A nanobody against a DUF4440 domain-containing protein of Necator americanus

A tryptophan on a β-strand distinguishes this site on a DUF4440 domain-containing protein from the hookworm Necator americanus. Its indole ring offers a binder both a broad nonpolar face and a hydrogen-bond donor.

Target sequence: MGSSPEAKSILAPLILEMKESLEEGNIDKIAAFYDPDAVFIEIGKSGVWGKEIKPKLMEWDQRLGKTTYKPTEEKYEMAGDYIIITMNVDVKSEKMGDIKMKITQIWRKSNNTYLIMHDEFAVL

Starting nanobody: QVQLQESGGGLVQPGGSLRLSCAASGSSFTILRAGWYRQTPGNQRELVATIFRDGGLIYADSLKGRFTISRENAENTVYLQMNSLKPEDTAIYYCKYLVSLEGYGVTLYWGQGTQVTVSS

Structure prediction before any mutation:
Amino acid sequence: MGSSPEAKSILAPLILEMKESLEEGNIDKIAAFYDPDAVFIEIGKSGVWGKEIKPKLMEWDQRLGKTTYKPTEEKYEMAGDYIIITMNVDVKSEKMGDIKMKITQIWRKSNNTYLIMHDEFAVL
Amino acid sequence: QVQLQESGGGLVQPGGSLRLSCAASGSSFTILRAGWYRQTPGNQRELVATIFRDGGLIYADSLKGRFTISRENAENTVYLQMNSLKPEDTAIYYCKYLVSLEGYGVTLYWGQGTQVTVSS
Repeated sequence: MGSSPEAKSILAPLILEMKESLEEGNIDKIAAFYDPDAVFIEIGKSGVWGKEIKPKLMEWDQRLGKTTYKPTEEKYEMAGDYIIITMNVDVKSEKMGDIKMKITQIWRKSNNTYLIMHDEFAVL
Repeated sequence: QVQLQESGGGLVQPGGSLRLSCAASGSSFTILRAGWYRQTPGNQRELVATIFRDGGLIYADSLKGRFTISRENAENTVYLQMNSLKPEDTAIYYCKYLVSLEGYGVTLYWGQGTQVTVSS
């Protein structure tokens, strides 16, 4: 299936805002994108959910230091109130150097915005 | 550890119905999401339906209206009601659970698969 223009129109601004929050290292802003029932999974390594996501975000922020993120090859799919995105992300990390990630996220409509229900990634 | 037990598959005529079930058992886990996938020979597993912890639902577009996912929380069981079955629904159906497992974190489990065959 091809990428959904409708889903991209909705989610791309939120992805940009998330990217900016990650680059600022603002853990509270980053955590606010996650639904209370969300899961956060590093494939083959770890998985946490709900209240455990914020400490995990803090751990990653400390490990990476200052960062820049460049999402590429985004593919969007609509499924009712949900949007599924897959993308590659190039990360330039102060402490870990250049990192490539493959990310799959599911976002769910919540009030007048979308929140992440599922954040799954692999470091390539 | 979590064990999944699937049942309800089999042979059915076109237009018929089947109800698949998948029970999860074990100690100290919380179900975060459960769902059904299916696979035909030579193809990747494809999503059929997912039910989230809070009751949210995703269905594959092509199956919308014919299949219904539901769950029974007291028994940690998810169901797939399949109506108006067509020969193209023939596949191995897999349940999938995403759980929070005490001591291990968020963990994914697949069932062993149950064959559904729709044929005259």

The structures and binding changes described here are all computed, not measured in the laboratory. Residues are numbered sequentially along each chain, without an antibody numbering scheme.

The tryptophan, target W49, initially meets all three binder loops: L32 of CDR1, R53 of CDR2, and S100 and V106 of CDR3. Binder F52 and I58 lie against target Y82, while binder R53 and D54 form salt bridges with target D37 and R108, respectively. Each step applies two swaps to the running best, which at first is the starting nanobody.

Step 1. D54F/I58V scores far below the starting design. In CDR2, phenylalanine removes the charge that pairs with target R108, and valine shortens a side chain resting on target Y82 and I106. Either loss could matter, but the variant cannot be placed reliably on the target, so its contacts are unknown. Neither swap is kept.

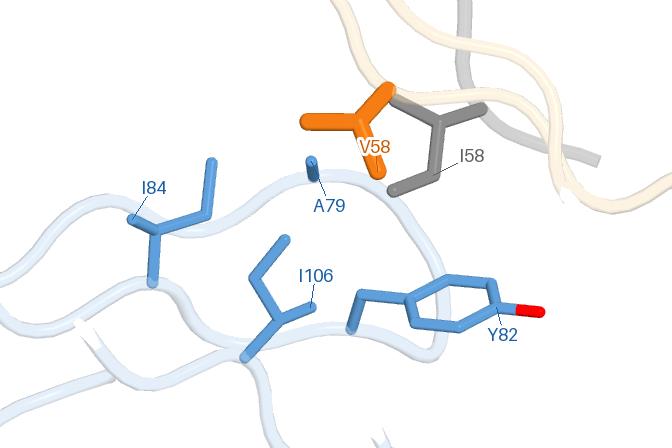
Binder swap I58V, with the old side chain gray, the new one orange, and target A79, Y82, I84 and I106 blue. Each close-up shows one of several predicted models, with close polar atoms joined by dashes; only those that persist from model to model count as bonds in the text.

Step 2. T30S/R33P leaves computed binding about level. In CDR1, serine gives up a faint touch on target W49, while proline settles against target V39, which the arginine only grazes. Binder K96 gains a salt bridge to target E120, but L98, S100 and V106 in CDR3 each lose some packing. Gains and losses may cancel, and the starting design stays.

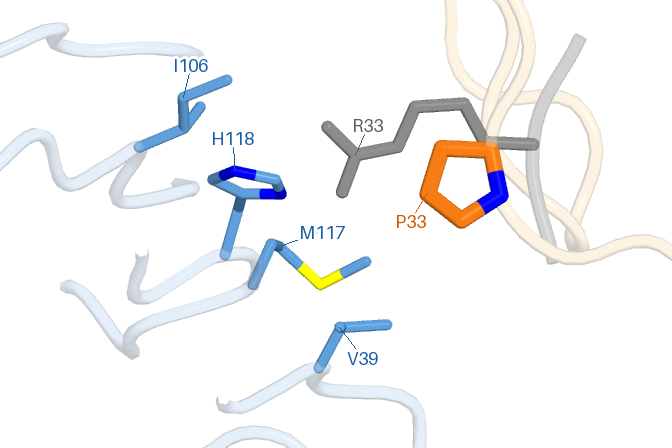
Binder swap R33P beside target V39, I106, M117 and H118.

Step 3. L32I/R33S ranks lower than the starting design and is dropped. Isoleucine meets target V39 and W49 as leucine does, whereas serine loses the arginine's light contacts with target V39, M117 and H118. This suggests a cost to shortening binder residue 33, although the swaps are not tested separately.

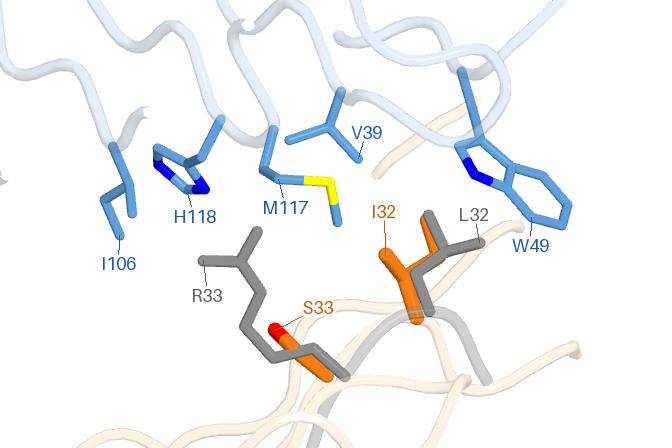
Binder swaps L32I/R33S with target V39, W49, M117 and H118.

Step 4. With L32A/R33K, computed binding goes down sharply, and the pair is discarded. Alanine removes most of the side chain that covers target V39 and W49. Lysine preserves the neighboring positive charge but lacks arginine's flat hydrogen-bonding group. No dependable binding arrangement emerges, so lost nonpolar coverage is only a plausible cause.

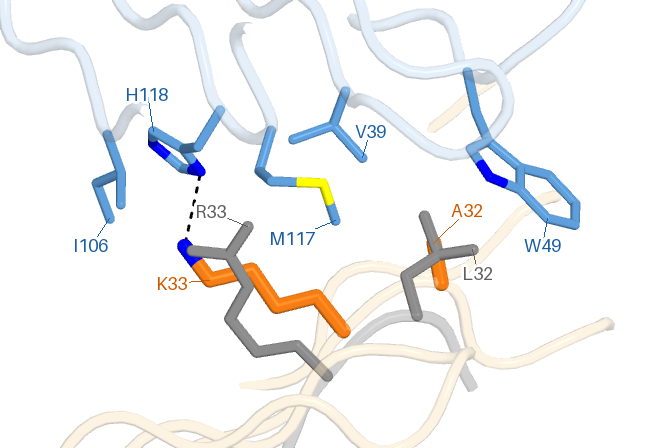
Binder swaps L32A/R33K near target V39, W49, M117 and H118.

Step 5. L32V/R53Y is predicted to diminish binding and is not retained. Both new side chains still lie on target W49. However, valine no longer reaches target V39, binder L98 also leaves that residue, and tyrosine forfeits the salt bridge to target D37. Staying on the tryptophan apparently does not make up for the losses around it.

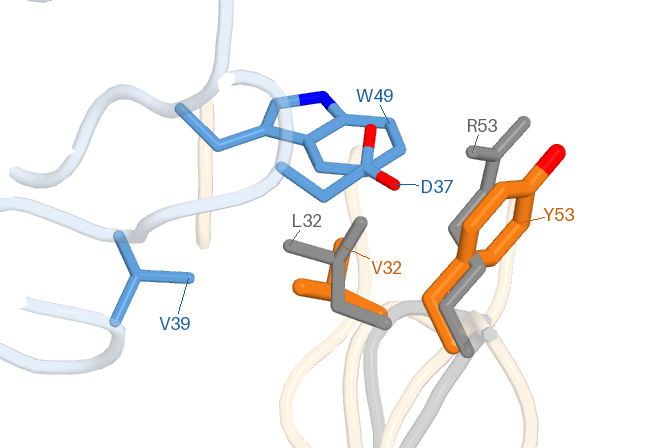
Binder swaps L32V/R53Y with target D37, V39 and W49.

Step 6. L32Y/F52L scores below the starting design, which remains the running best. Tyrosine keeps the packing on target V39 and W49 and adds a hydrogen bond to the backbone of target D37. Leucine holds target Y82 but loses M117. The nanobody shifts, gaining polar contacts elsewhere while its S100 parts from target W49, a trade that seems unfavorable.

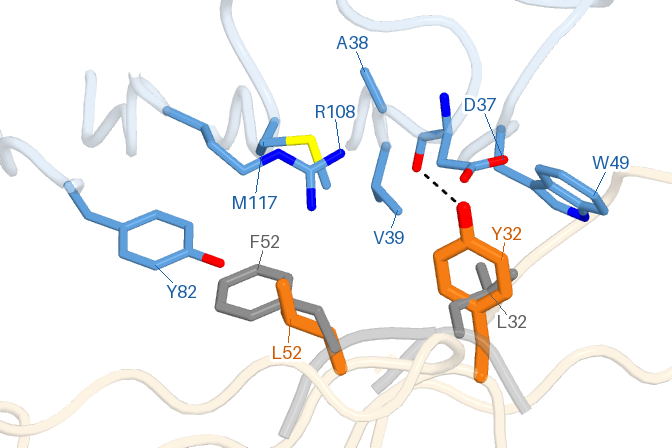
Binder swaps L32Y/F52L among target D37, V39, W49, Y82 and M117.

Step 7. G56V/V106G ranks far lower and is set aside. Binder V106 originally nestles against target I41, G47, V48 and W49, with a main-chain hydrogen bond to G47. Glycine removes that side chain and may loosen CDR3, while valine at binder position 56 adds bulk near target Y82. The modelled complex is too uncertain to distinguish these effects.

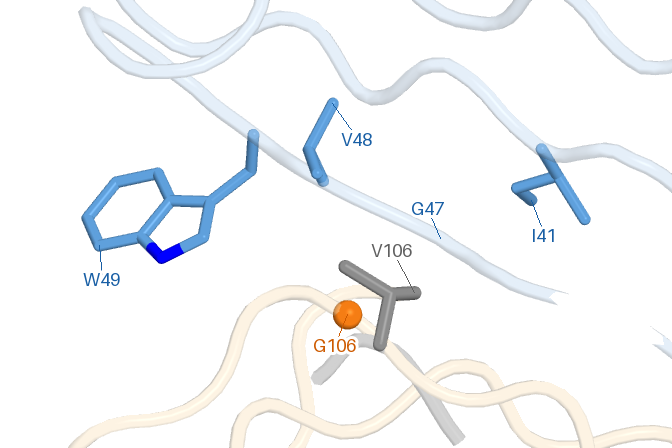
Binder swap V106G beside target I41, G47, V48 and W49.

Step 8. F52L/I58L scores above the starting design and becomes the running best. Binder L52 keeps target Y82 but gives up M117, and binder L58 meets target Y82 and I106 as isoleucine does. These contacts do not explain the gain. Moving the branch point of residue 58 away from the backbone may let it fit the same surface more comfortably.

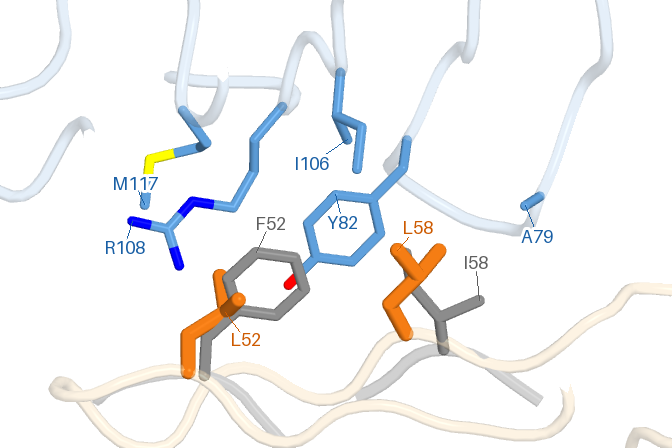
Binder swaps F52L/I58L with target A79, Y82, I106 and M117.

Step 9. Computed binding goes down steeply with R33S/L57T, so neither swap carries forward. In the running best, binder R33 rests on target V39 and hydrogen-bonds to the backbone of target M117, while the backbone of binder L57 bonds to target Y82. Serine is probably too short to replace the arginine, and threonine may disturb CDR2, but the variant's placement is too doubtful to confirm either idea.

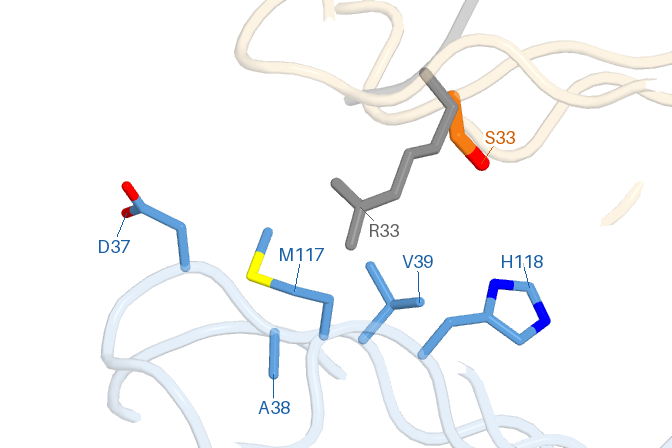
Binder swap R33S near target D37, V39, M117 and H118.

Step 10. G105V/T107D is predicted to boost binding, and both swaps join the running best. Valine only brushes target G47 and W49, and binder residue 107 has no lasting contact before or after. Nearby, however, binder Y104 gains a main-chain hydrogen bond with target W49 and packing against W49 and K51, even as binder L32 and L98 leave target V39. The benefit may be indirect, arising from the shape of CDR3.

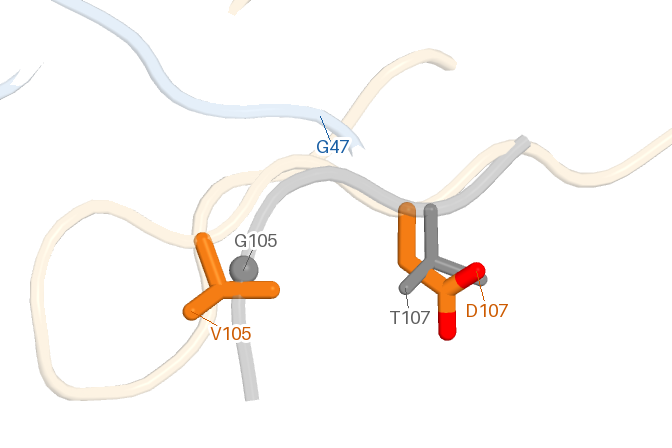
Binder swaps G105V/T107D beside target G47.

Step 11. L32I/L57I ranks lower than the new running best and is dropped. Locally, little changes: binder residue 32 still lies on target W49, and residue 57 still skims target Y82. The cost may arise in CDR3, where S100 loses its hold on target W49 and V106 leaves target I41, despite a new hydrogen bond from binder D107 to target S46.

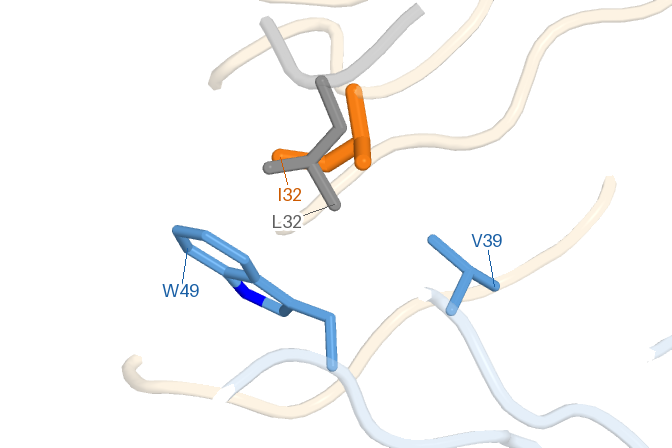
Binder swap L32I with target V39 and W49.

Step 12. D54N/G56W scores far below the running best and is discarded. Neutral asparagine loses the salt bridge to target R108, and the new tryptophan presses against target R108 and M117. The nanobody shifts: its R53 separates from target D37, and its R33 exchanges target V39 and M117 for H118. Lost charge pairing and added bulk could both contribute.

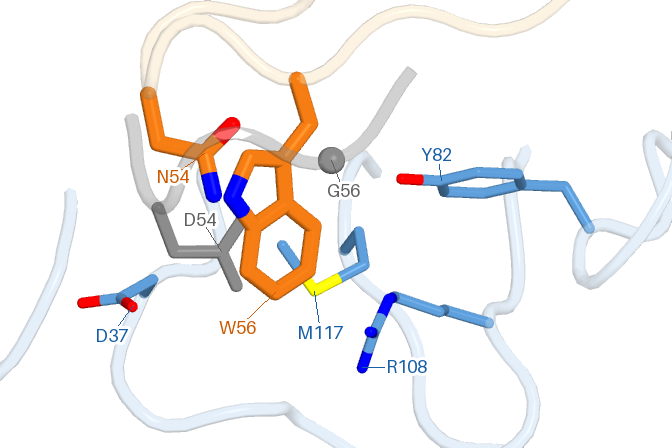
Binder swaps D54N/G56W among target D37, Y82, R108 and M117.

Step 13. With R33S/L101F, computed binding goes down and the running best stands. Serine abandons the arginine's contacts with target V39 and M117, and phenylalanine, like the leucine before it, finds no stable partner. Binder S100 also loses target W49. New CDR2 contacts with target Y82, I106 and M117 appear insufficient to compensate.

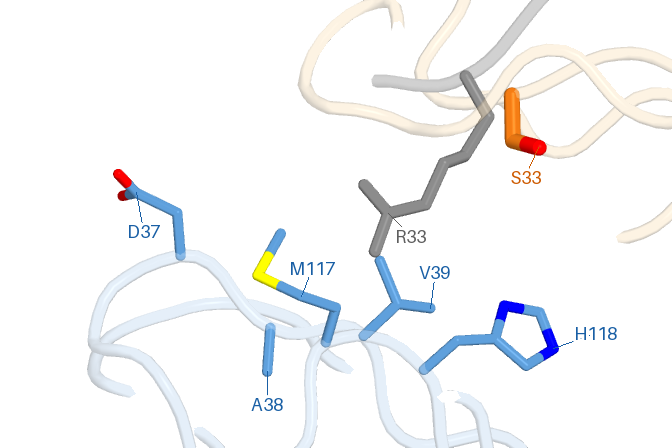
Binder swap R33S beside target D37, V39, M117 and H118.

Step 14. L58Y/V106T is predicted to diminish binding greatly and is not kept. The nanobody moves, and neither new residue holds a steady contact. Tyrosine may be too large for leucine's place on target Y82 and I106. Threonine resembles valine in shape but brings a hydroxyl to the nonpolar patch around target V39, I41 and W49. Either mismatch could explain the fall.

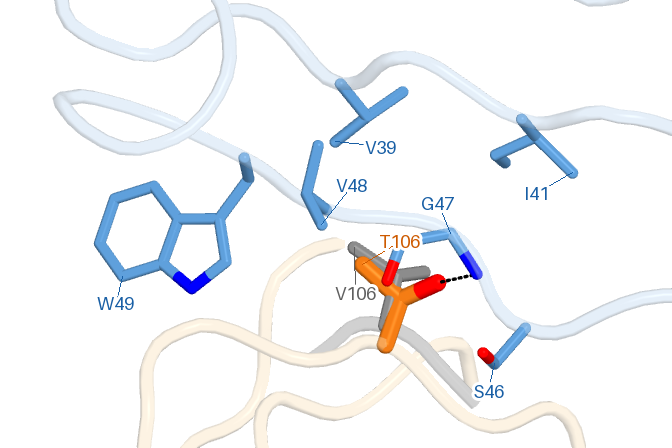
Binder swap V106T with target V39, I41, G47, V48 and W49.

Step 15. R53S/L58V ranks about even with the running best and does not replace it. Serine loses the salt bridge to target D37 and the packing on target W49, which binder S100 also leaves. Valine keeps target Y82 and I106 and adds I84, while binder L32 regains target V39 and binder R33 bonds to target H118. Such gains may offset the losses.

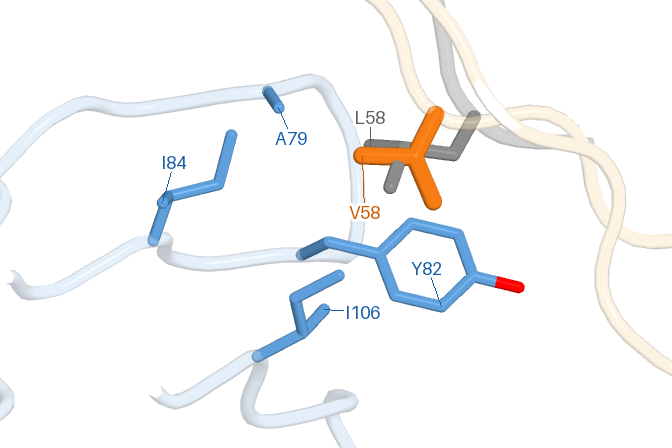
Binder swap L58V near target A79, Y82, I84 and I106.

Step 16. Computed binding goes up with L32I/L52F, which becomes the running best. The restored phenylalanine again spans target Y82 and M117, and isoleucine stays on target W49. Binder T30, R33 and L98 gain contacts with target W49, H118 and V39, respectively, although binder V106 leaves target I41. The wider aromatic coverage may help, but earlier results at both positions suggest that the accompanying residues matter.

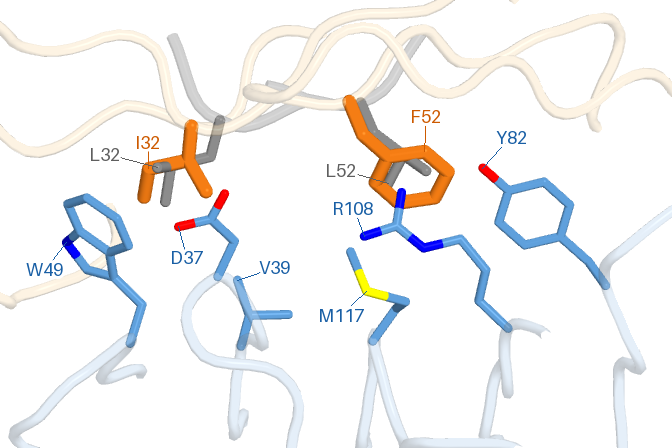
Binder swaps L32I/L52F with target V39, W49, Y82 and M117.

Step 17. L57I/Y104S scores below the running best and is set aside. Binder Y104 lies across target W49, K51 and E52 and pairs its backbone with that of W49, whereas serine retains only E52. Binder residue 57 remains at the fringe of target Y82. Losing the ring is the more visible explanation, though L57I may share the cost.

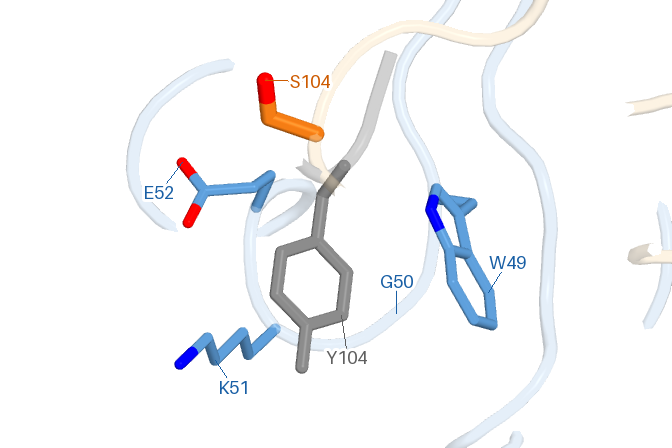
Binder swap Y104S beside target W49, G50, K51 and E52.

Step 18. L58G/S100T ranks far lower, leaving the running best unchanged. Glycine erases the leucine's packing against target A79, Y82 and I106. Threonine keeps a hydroxyl but loses serine's hydrogen bond and packing with target W49, perhaps because its extra methyl group fits poorly. Binder Q44 and K96 gain polar contacts with target K102 and E120, seemingly too little to compensate.

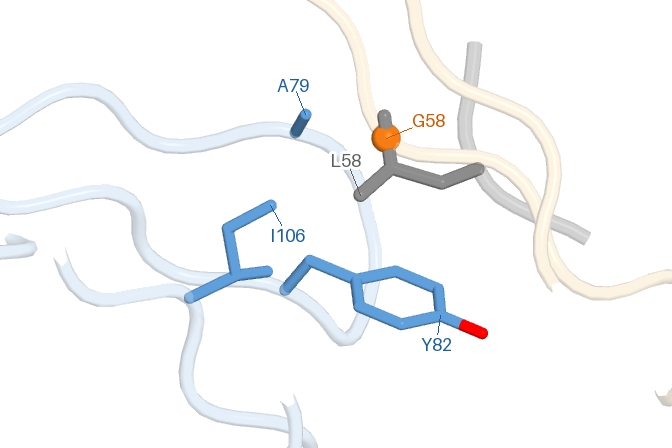
Binder swap L58G with target A79, Y82 and I106.

The best design overall comes from step 16. It differs from the start by L32I/I58L/G105V/T107D, ranks far higher, and has a confidently predicted interface.

Final nanobody: QVQLQESGGGLVQPGGSLRLSCAASGSSFTIIRAGWYRQTPGNQRELVATIFRDGGLLYADSLKGRFTISRENAENTVYLQMNSLKPEDTAIYYCKYLVSLEGYVVDLYWGQGTQVTVSS

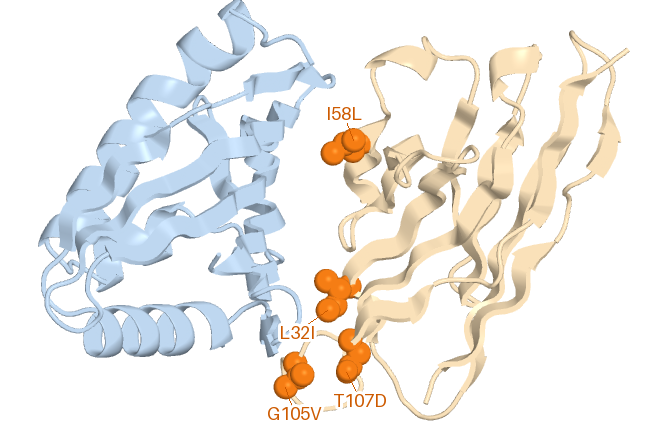
The whole final complex, with the target pale blue, the binder pale orange, and side chains that differ from the start as orange spheres.

The predictions favor a binder that surrounds target W49 and pairs with its strand. In CDR3, this means an aromatic Y104 and a compact, nonpolar V106, both making main-chain hydrogen bonds, along with the small hydroxyl side chain of S100. Binder V105 and D107 help as a pair, possibly by shaping the loop. From CDR1, a leucine or isoleucine at 32 adds further cover on the tryptophan.

Around target Y82, the favored combination is phenylalanine at binder position 52 and leucine at 58, although leucine at 52 and valine at 58 are tolerated in some settings. The long binder R33 reaches the backbone of target D37 and M117, and the acidic binder D54 pairs with target R108. The salt bridge from binder R53 to target D37 appears more replaceable.

Because all swaps come in pairs, cautions about single positions remain inferences. The predictions disfavor designs that cut binder residue 32 to alanine, 33 or 104 to serine, or 58 or 106 to glycine. They also disfavor those that add bulk at 56 or 100, neutralize 54, or place a hydroxyl at 58 or 106, even where new contacts appear elsewhere.